# A Nanobody on a Helix and Strand of a Clostridium Mov34/MPN/PAD-1 Family Protein

The target was a Mov34/MPN/PAD-1 family protein from Clostridium, possibly a single domain of it, and the binder was a nanobody of 121 residues. Both chains are numbered sequentially from their first residue.

Target sequence: MSITIDLENKKIKIEDSVINLMNSYKQVHEEDCEAGGILIGRENIDTGNVIIEYATEPCKKDKRERNYFHRKDKKHIEVYNNLYKKHNSIYAYIGEWHTHPEDYPTYSYIDINNWRRITRINSDKKKIYYHVIVGNKDLRIWEYNVKQIKRVY

Starting nanobody: QVQLQESGGGLEQPGGSLRLSCATSGVTGFLLRTGWYRQAPGKQRELVATFGIYGTTDYADFVEGRFTISRDNAKNTVYLQMNGLRPEDTAVYYCHAVVYNRRKNEREDYWGQGTQVTVSS

Computed backbone of the complex, before any changes:
Amino acid sequence: MSITIDLENKKIKIEDSVINLMNSYKQVHEEDCEAGGILIGRENIDTGNVIIEYATEPCKKDKRERNYFHRKDKKHIEVYNNLYKKHNSIYAYIGEWHTHPEDYPTYSYIDINNWRRITRINSDKKKIYYHVIVGNKDLRIWEYNVKQIKRVY
Amino acid sequence: QVQLQESGGGLEQPGGSLRLSCATSGVTGFLLRTGWYRQAPGKQRELVATFGIYGTTDYADFVEGRFTISRDNAKNTVYLQMNGLRPEDTAVYYCHAVVYNRRKNEREDYWGQGTQVTVSS
């Protein structure tokens, strides 16, 4: 089932296929490593409405450990570029997702540093990125820009 | 119960073509990925091609553009079109599926019985 988040002046939707993909990587067993990828979708820059339609999966060159995920494989960006070209440039990079081994996830200082690094690449300092952390019993979503982190789900 | 039924293997000449089929039934969870693996005698099973949730395809380097994976959603069937066959393509080819079981909160791997492909002059 998709997730729809009604914020004060905008709506955020995550398609069911994206939710199922992310949830399929839950670290339910002790040997399971963190998984992650990027989120891709459509964004209306005037309203702030977002539809997250795609998520990339862990790739061979990514670094994966029980409590750590580092997206290193360029295939994540290649997937985005292919979707962007195929669909007349309507898709945007929305943010990233990853799993945590605990039931009720919250971001770490490592997560914040990664989010900050992504933001430094973008010249629009007011651009909001969406970050999903998937725990074993809960899925949580934050908005991030250079000024603040806000849990929205 | 998930079942994968392969067909289309056989004997072919170098440079020839074969089309493998894998019919999927009994999927009650969320189908994440389908694909083909192969195993030559004395070797480990290796990935050949995948067909992902968004229709994305991926191929092993040794395929070199000779094979094409596709899916017919109406028939719940995945195909591997194999062109330009070489003797080193000789192997048992296995259909593979990854299903997310929402009730168990687990990804489950399913394998077919395998179909033999033999390429010889």

The structures and the binding outcomes described here were all computed by a prediction model; they are reasonable estimates, and none was measured.

The modelled site centered on a target helix running through Asp16, Ser17, Asn20, Leu21, Asn23, Ser24 and Tyr25. Beside it lay a strand with Tyr54 and Ala55, then a loop with Glu57; Lys75 sat on another helix. In the starting design, Phe30 and Leu32 of the binder's CDR1 covered the first helix, while Arg33 formed a salt bridge with Glu57. In CDR2, Tyr54 lay against target Leu21 and Tyr54, and Asp58 paired with Lys75. In CDR3, Tyr100 and Arg107 rested on the end of the helix, Arg102 bridged to Asp16 and hydrogen-bonded to Asn20, and Glu106 met His29. This design was the first template.

## 1. Arginine 107 to tyrosine

Scoring of arginine 107 to tyrosine, in CDR3, placed the candidate far below the template in predicted binding. The arginine had lain against target Ser24 and Tyr25. With tyrosine, the model could not settle on a reliable placement, so no new contacts can be read. Tyrosine is bulky but lacks arginine's positive charge, and that loss may have mattered. The template was retained.

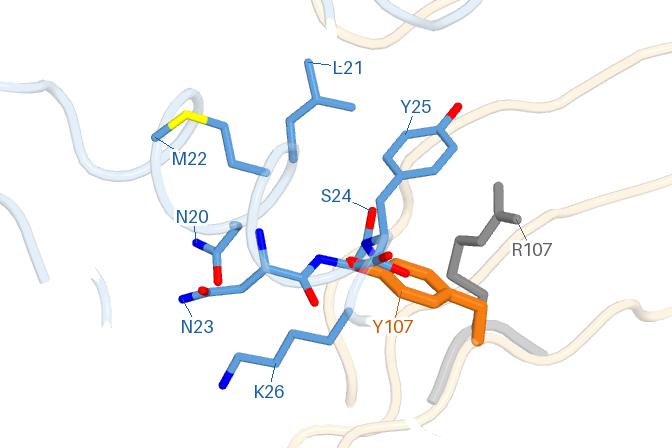
Arginine 107 to tyrosine, with the old side chain gray, the new one orange and target residues Asn20 to Lys26 blue; the variant is laid onto the earlier design's pose. Throughout, dashed lines are the polar contacts of just the one model drawn; the text follows the consensus of the predictions, so the two can differ.

## 2. Phenylalanine 30 to leucine, with arginine 107 to glutamine

This candidate paired a CDR1 change, phenylalanine 30 to leucine, with a CDR3 change, arginine 107 to glutamine. The predicted effect on binding was strongly unfavorable. Phe30 had covered target Ser17 and Asn20, and Arg107 had touched Ser24 and Tyr25; neither replacement was given a dependable position. One change removed an aromatic ring and the other a positive charge, and either loss might have contributed. Because they were made together, the blame cannot be divided. The template did not change.

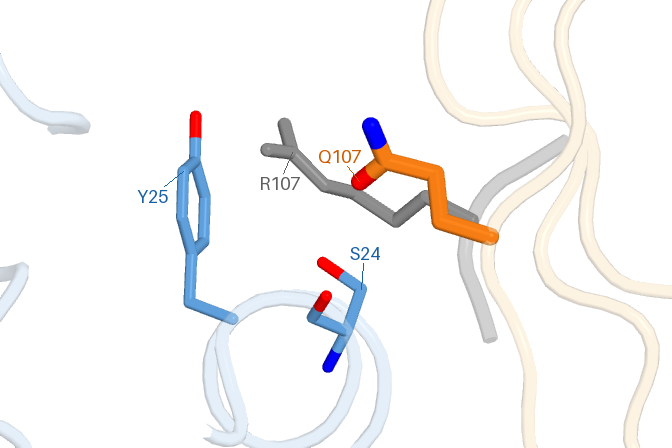
Arginine 107 to glutamine near target Ser24 and Tyr25, with the variant laid onto the earlier design's pose.

## 3. Tyrosine 54 to histidine, with aspartate 58 to serine

Two CDR2 changes were combined here: tyrosine 54 to histidine and aspartate 58 to serine. With both in place, the binder's predicted hold on the target was essentially unchanged. His54 kept the hydrogen bond to the backbone of target Ala55 and the contact with target Tyr54, but lost Leu21. Ser58 kept only a hydrogen bond to Lys75 where Asp58 had made a salt bridge. Serine carries no charge, so a weaker attraction to the lysine is likely, though the pair alone cannot show what each change did. With no gain predicted, the template remained in place.

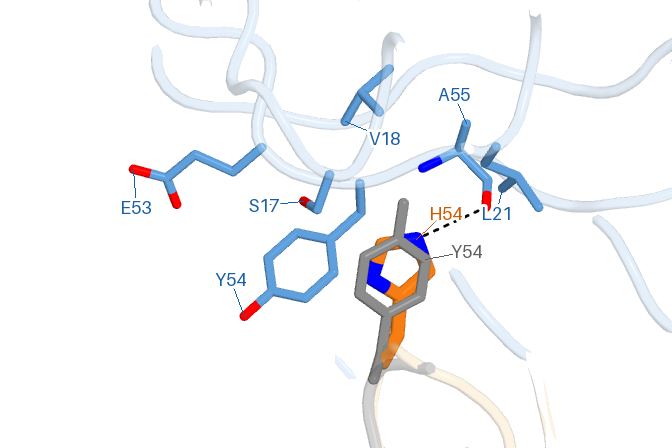
Tyrosine 54 to histidine beside target Ser17, Val18, Leu21, Glu53, Tyr54 and Ala55.

## 4. Arginine 107 to leucine

In terms of predicted binding, arginine 107 to leucine was a large step backward from the template. The change replaced a long, charged CDR3 side chain, resting on target Ser24 and Tyr25, with a shorter greasy one. Again the model found no trustworthy arrangement. Leucine offers neither charge nor hydrogen bonding, which probably suits this partly polar end of the helix poorly. The template was kept.

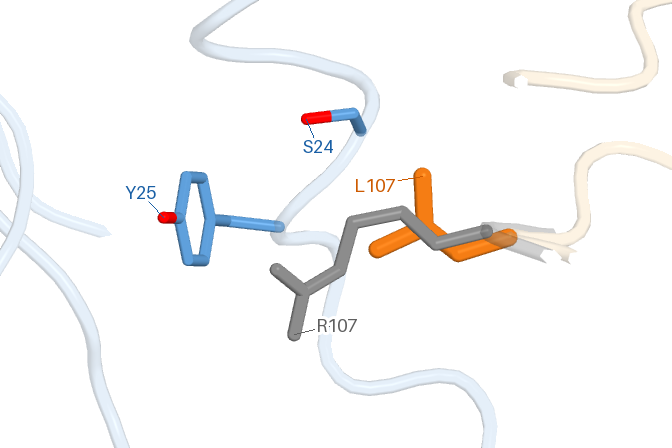
Arginine 107 to leucine near target Ser24 and Tyr25, with the variant laid onto the earlier design's pose.

## 5. Tyrosine 100 to serine

The model suggested that tyrosine 100 to serine, in CDR3, left affinity for the target far lower than before. Tyr100 had lain over target Asn23 and Ser24. Serine is much smaller and has no ring, so it probably could not cover the same surface; the prediction gave it no reliable location. The template was unaltered.

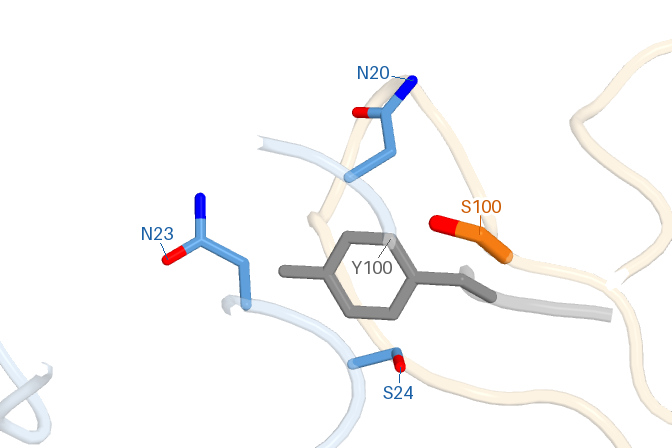
Tyrosine 100 to serine beside target Asn20, Asn23 and Ser24.

## 6. Tyrosine 100 to arginine

Scoring of tyrosine 100 to arginine placed this candidate, too, far below the template in predicted binding. Arginine is large, so size alone was not what the position lacked. What it shares with serine is the absence of an aromatic ring, which may be what the contact with target Asn23 and Ser24 needed. No dependable pose emerged to test that idea, and the template stood.

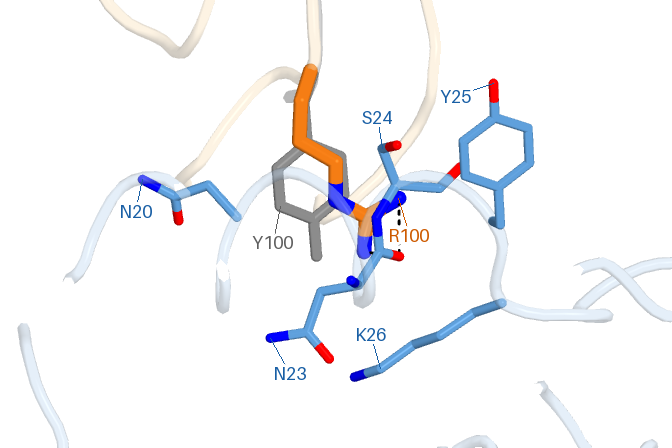
Tyrosine 100 to arginine beside target Asn20, Asn23, Ser24, Tyr25 and Lys26.

## 7. Tyrosine 54 to histidine

This candidate carried tyrosine 54 to histidine alone, with Asp58 left in place. The predicted effect on binding was strongly favorable, and the change was carried forward into a new template. Tyr54 had touched target Leu21 and Tyr54 and hydrogen-bonded to the backbone of Ala55. His54 kept all of these and added a hydrogen bond to Ser17 and contacts with Ser17 and Val18. Histidine is smaller than tyrosine yet still aromatic and polar, which may suit this mixed surface.

Nearby, Thr56 now engaged Glu57, and Asp58 gained a salt bridge with Lys60, while Leu32 lost Leu21 and Arg107 lost Ser24. Set against candidate 3, the result implies that aspartate 58 to serine had cancelled the benefit of His54.

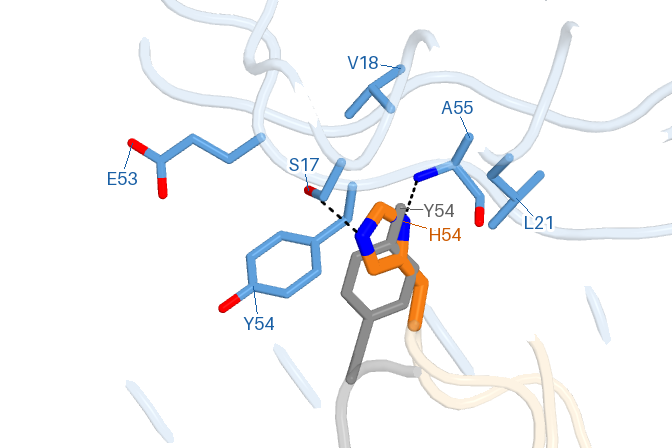
Tyrosine 54 to histidine, without a second change, beside target Ser17, Val18, Leu21, Glu53, Tyr54 and Ala55.

## 8. Arginine 33 to lysine

With arginine 33 to lysine, in CDR1, the predicted hold of the binder on the target loosened greatly. Arg33 had formed a salt bridge with target Glu57; Lys33 came only marginally near it. Lysine has the same charge, so charge alone was apparently not enough, and arginine's larger, flatter head group may matter. His54 also lost its contacts with Ser17 and Val18, while Leu32, Ile53 and Arg107 picked up contacts on the helix that did not make up the difference. The template with His54 stayed.

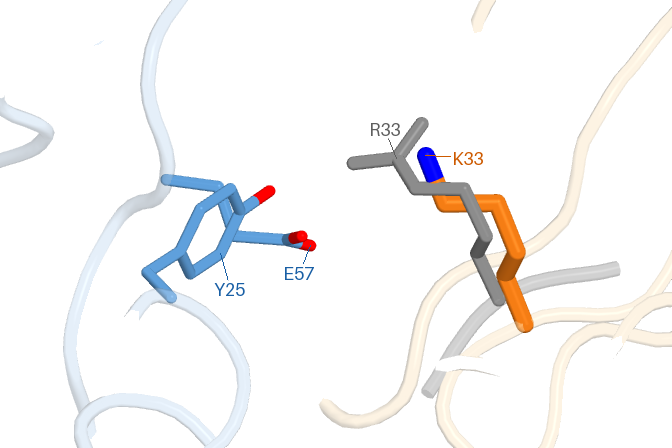
Arginine 33 to lysine beside target Tyr25 and Glu57.

## 9. Aspartate 58 to glutamate, with tyrosine 59 to glutamate

Two neighboring CDR2 changes were made at once: aspartate 58 to glutamate and tyrosine 59 to glutamate. In terms of predicted binding, the pair was a plain improvement over the template, and both were carried forward. The contacts do not explain it. Asp58 had bridged to target Lys60 and Lys75, whereas Glu58 made only faint contact with them. Residue 59 kept the same hydrogen bond from its backbone to Lys60. The pair did add one negative charge near two lysines, so longer-range attraction is possible, but neither change was tested alone.

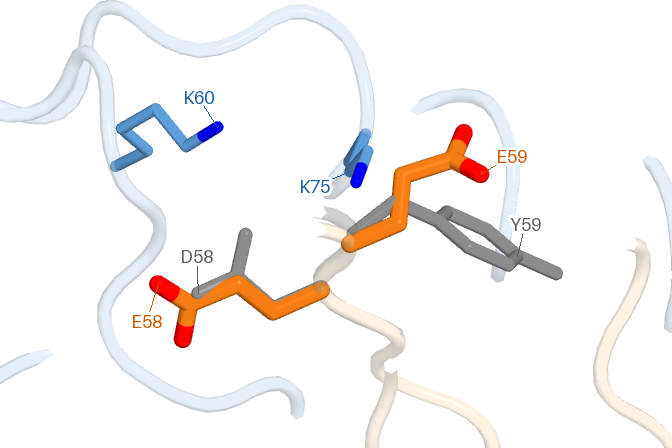
Aspartate 58 to glutamate and tyrosine 59 to glutamate beside target Lys60 and Lys75.

## 10. Threonine 56 to asparagine

The model suggested that threonine 56 to asparagine, in CDR2, left affinity for the target far lower than before. Locally, little seemed wrong: Asn56 kept the hydrogen bond to the backbone of Glu57 and the contact with that residue, and added target Thr56. The losses fell on its neighbors. The backbone hydrogen bonds of Thr57 to Lys75 and Glu59 to Lys60 disappeared, as did the salt bridge from Asp61 to Lys60. The larger side chain may have disturbed the loop. The template, now with His54, Glu58 and Glu59, was kept.

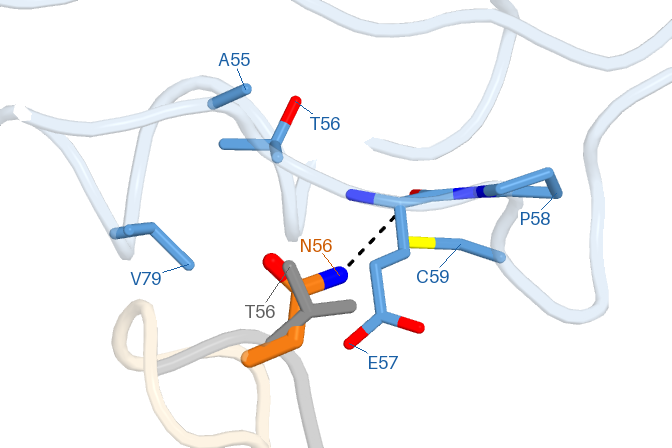
Threonine 56 to asparagine beside target Ala55, Thr56, Glu57, Pro58, Cys59 and Val79.

## 11. Glycine 52 to threonine

Scoring of glycine 52 to threonine, also in CDR2, placed the candidate far below the template in predicted binding. Gly52 had only grazed target Glu57, and Thr52 made no lasting contact. Elsewhere, Ile53 gained Ser17 and Leu21, but Thr56 lost its hold on Glu57 and Thr57 its backbone hydrogen bond to Lys75. Glycine has no side chain, so the added bulk may have forced the loop to shift. The template was unchanged.

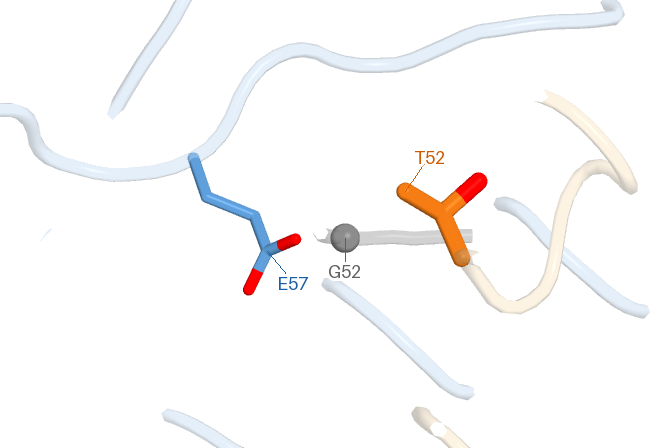
Glycine 52 to threonine beside target Glu57.

## 12. Arginine 33 to methionine

For arginine 33 to methionine, the predicted effect on binding was strongly unfavorable. The salt bridge with target Glu57 vanished, and Met33 found no stable partner. An uncharged side chain cannot pair with a glutamate, the likeliest reason for the drop. Glu58 did gain a salt bridge with Lys75, but His54 lost Val18 and Leu21, and Thr56 lost its hydrogen bond to the backbone of Glu57. The template persisted.

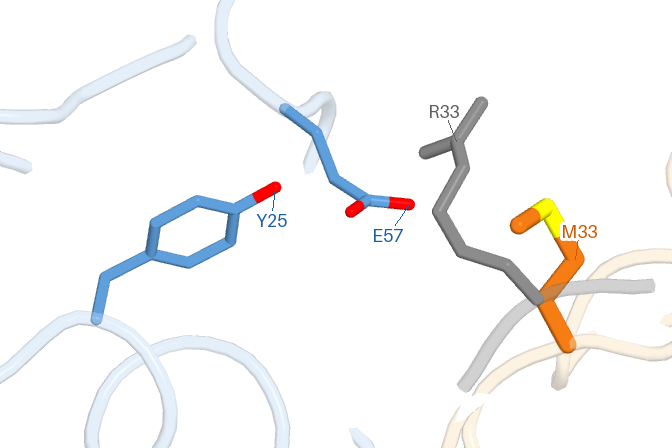
Arginine 33 to methionine beside target Tyr25 and Glu57.

## 13. Phenylalanine 30 to glutamine, with arginine 33 to tyrosine

Two CDR1 changes came together here: phenylalanine 30 to glutamine and arginine 33 to tyrosine. With them, the predicted hold of the binder on the target loosened greatly, and the binder was modelled in a different pose. Phe30 had covered target Ser17, Asn20 and Leu21; Gln30 held nothing consistently. Tyr33 left Glu57 for the backbone of Asn67 and for Tyr68 and Ile110. Losing a greasy ring and a charge together may have released the original site, but the separate contributions are unknown. The template was retained.

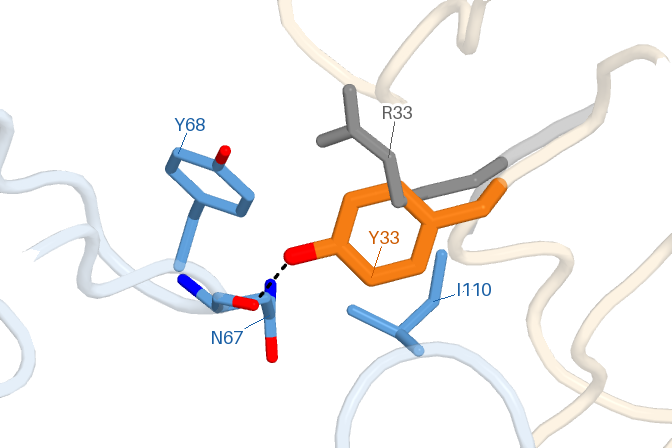
Arginine 33 to tyrosine beside target Asn67, Tyr68 and Ile110, with the old binder laid onto the new pose.

## 14. Arginine 107 to histidine

In terms of predicted binding, arginine 107 to histidine was neither a gain nor a loss relative to the template. In that template, Arg107 hydrogen-bonded to both the backbone and side chain of target Ser24 and touched Tyr25. His107 kept the backbone hydrogen bond and the contact with Ser24. Arg33 gained a hydrogen bond to Tyr25 and Tyr100 one to the backbone of Asn23, while Arg102 lost its hydrogen bond to Asn20. Histidine is polar and can carry a positive charge, which may be why it was tolerated. Arginine stayed in the template.

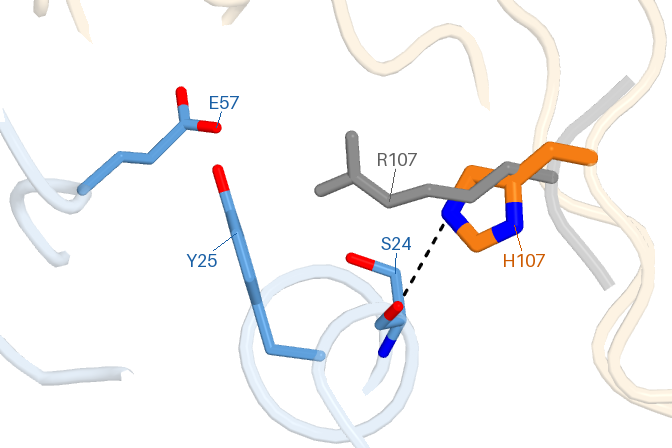
Arginine 107 to histidine beside target Ser24, Tyr25 and Glu57.

## 15. Leucine 32 to tryptophan

The model suggested that leucine 32 to tryptophan, in CDR1, left affinity for the target far lower than before. Leu32 had nestled against target Leu21 and Ser24. Tryptophan is also greasy but much larger, and probably too big for the space; no credible placement was found for it. The template stood as the best design.

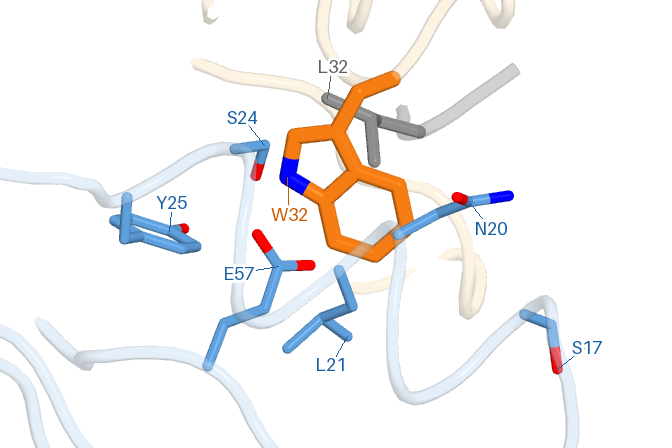
Leucine 32 to tryptophan beside target Ser17, Asn20, Leu21, Ser24, Tyr25 and Glu57.

## The best design and what this target wants

The best design differed from the start by tyrosine 54 to histidine, aspartate 58 to glutamate and tyrosine 59 to glutamate, and its predicted binding was far better.

Final nanobody: QVQLQESGGGLEQPGGSLRLSCATSGVTGFLLRTGWYRQAPGKQRELVATFGIHGTTEEADFVEGRFTISRDNAKNTVYLQMNGLRPEDTAVYYCHAVVYNRRKNEREDYWGQGTQVTVSS

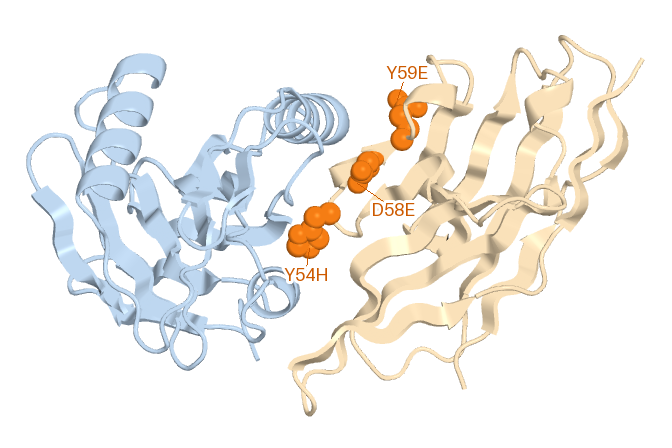
The whole final complex, with the target pale blue, the binder pale orange and the side chains that differ from the start shown as orange spheres.

The predictions favor a binder that covers the target's first helix with fitted, mostly aromatic or greasy side chains and holds the acidic and basic residues around it with opposite charges.

On the helix, position 54 favored histidine, which reached Ser17, Val18 and Leu21 while holding the backbone of Ala55. Position 100 favored tyrosine over both a small polar and a large charged residue. Position 32 favored leucine over the bulkier tryptophan. Phenylalanine looked suitable at position 30, though its replacements were only tried alongside other changes.

Among the charged positions, 33 called most clearly for arginine opposite Glu57: lysine and methionine each fell far short, as did tyrosine in a paired change. Position 107 accepted arginine or histidine near Ser24, but not tyrosine or leucine; glutamine failed only in combination. Arg102, paired with Asp16, was never varied, so its importance is inferred from contacts alone.

Near Lys60 and Lys75, acidic residues at 58 and 59 were favored as a pair, for reasons the contacts leave open, and serine at 58 appeared costly. In the same loop, glycine 52 and threonine 56 are best left alone, since a larger side chain at either was predicted to weaken binding greatly while neighboring contacts were lost. A new contact at one residue is therefore a poor guide unless the rest of the loop keeps its grip.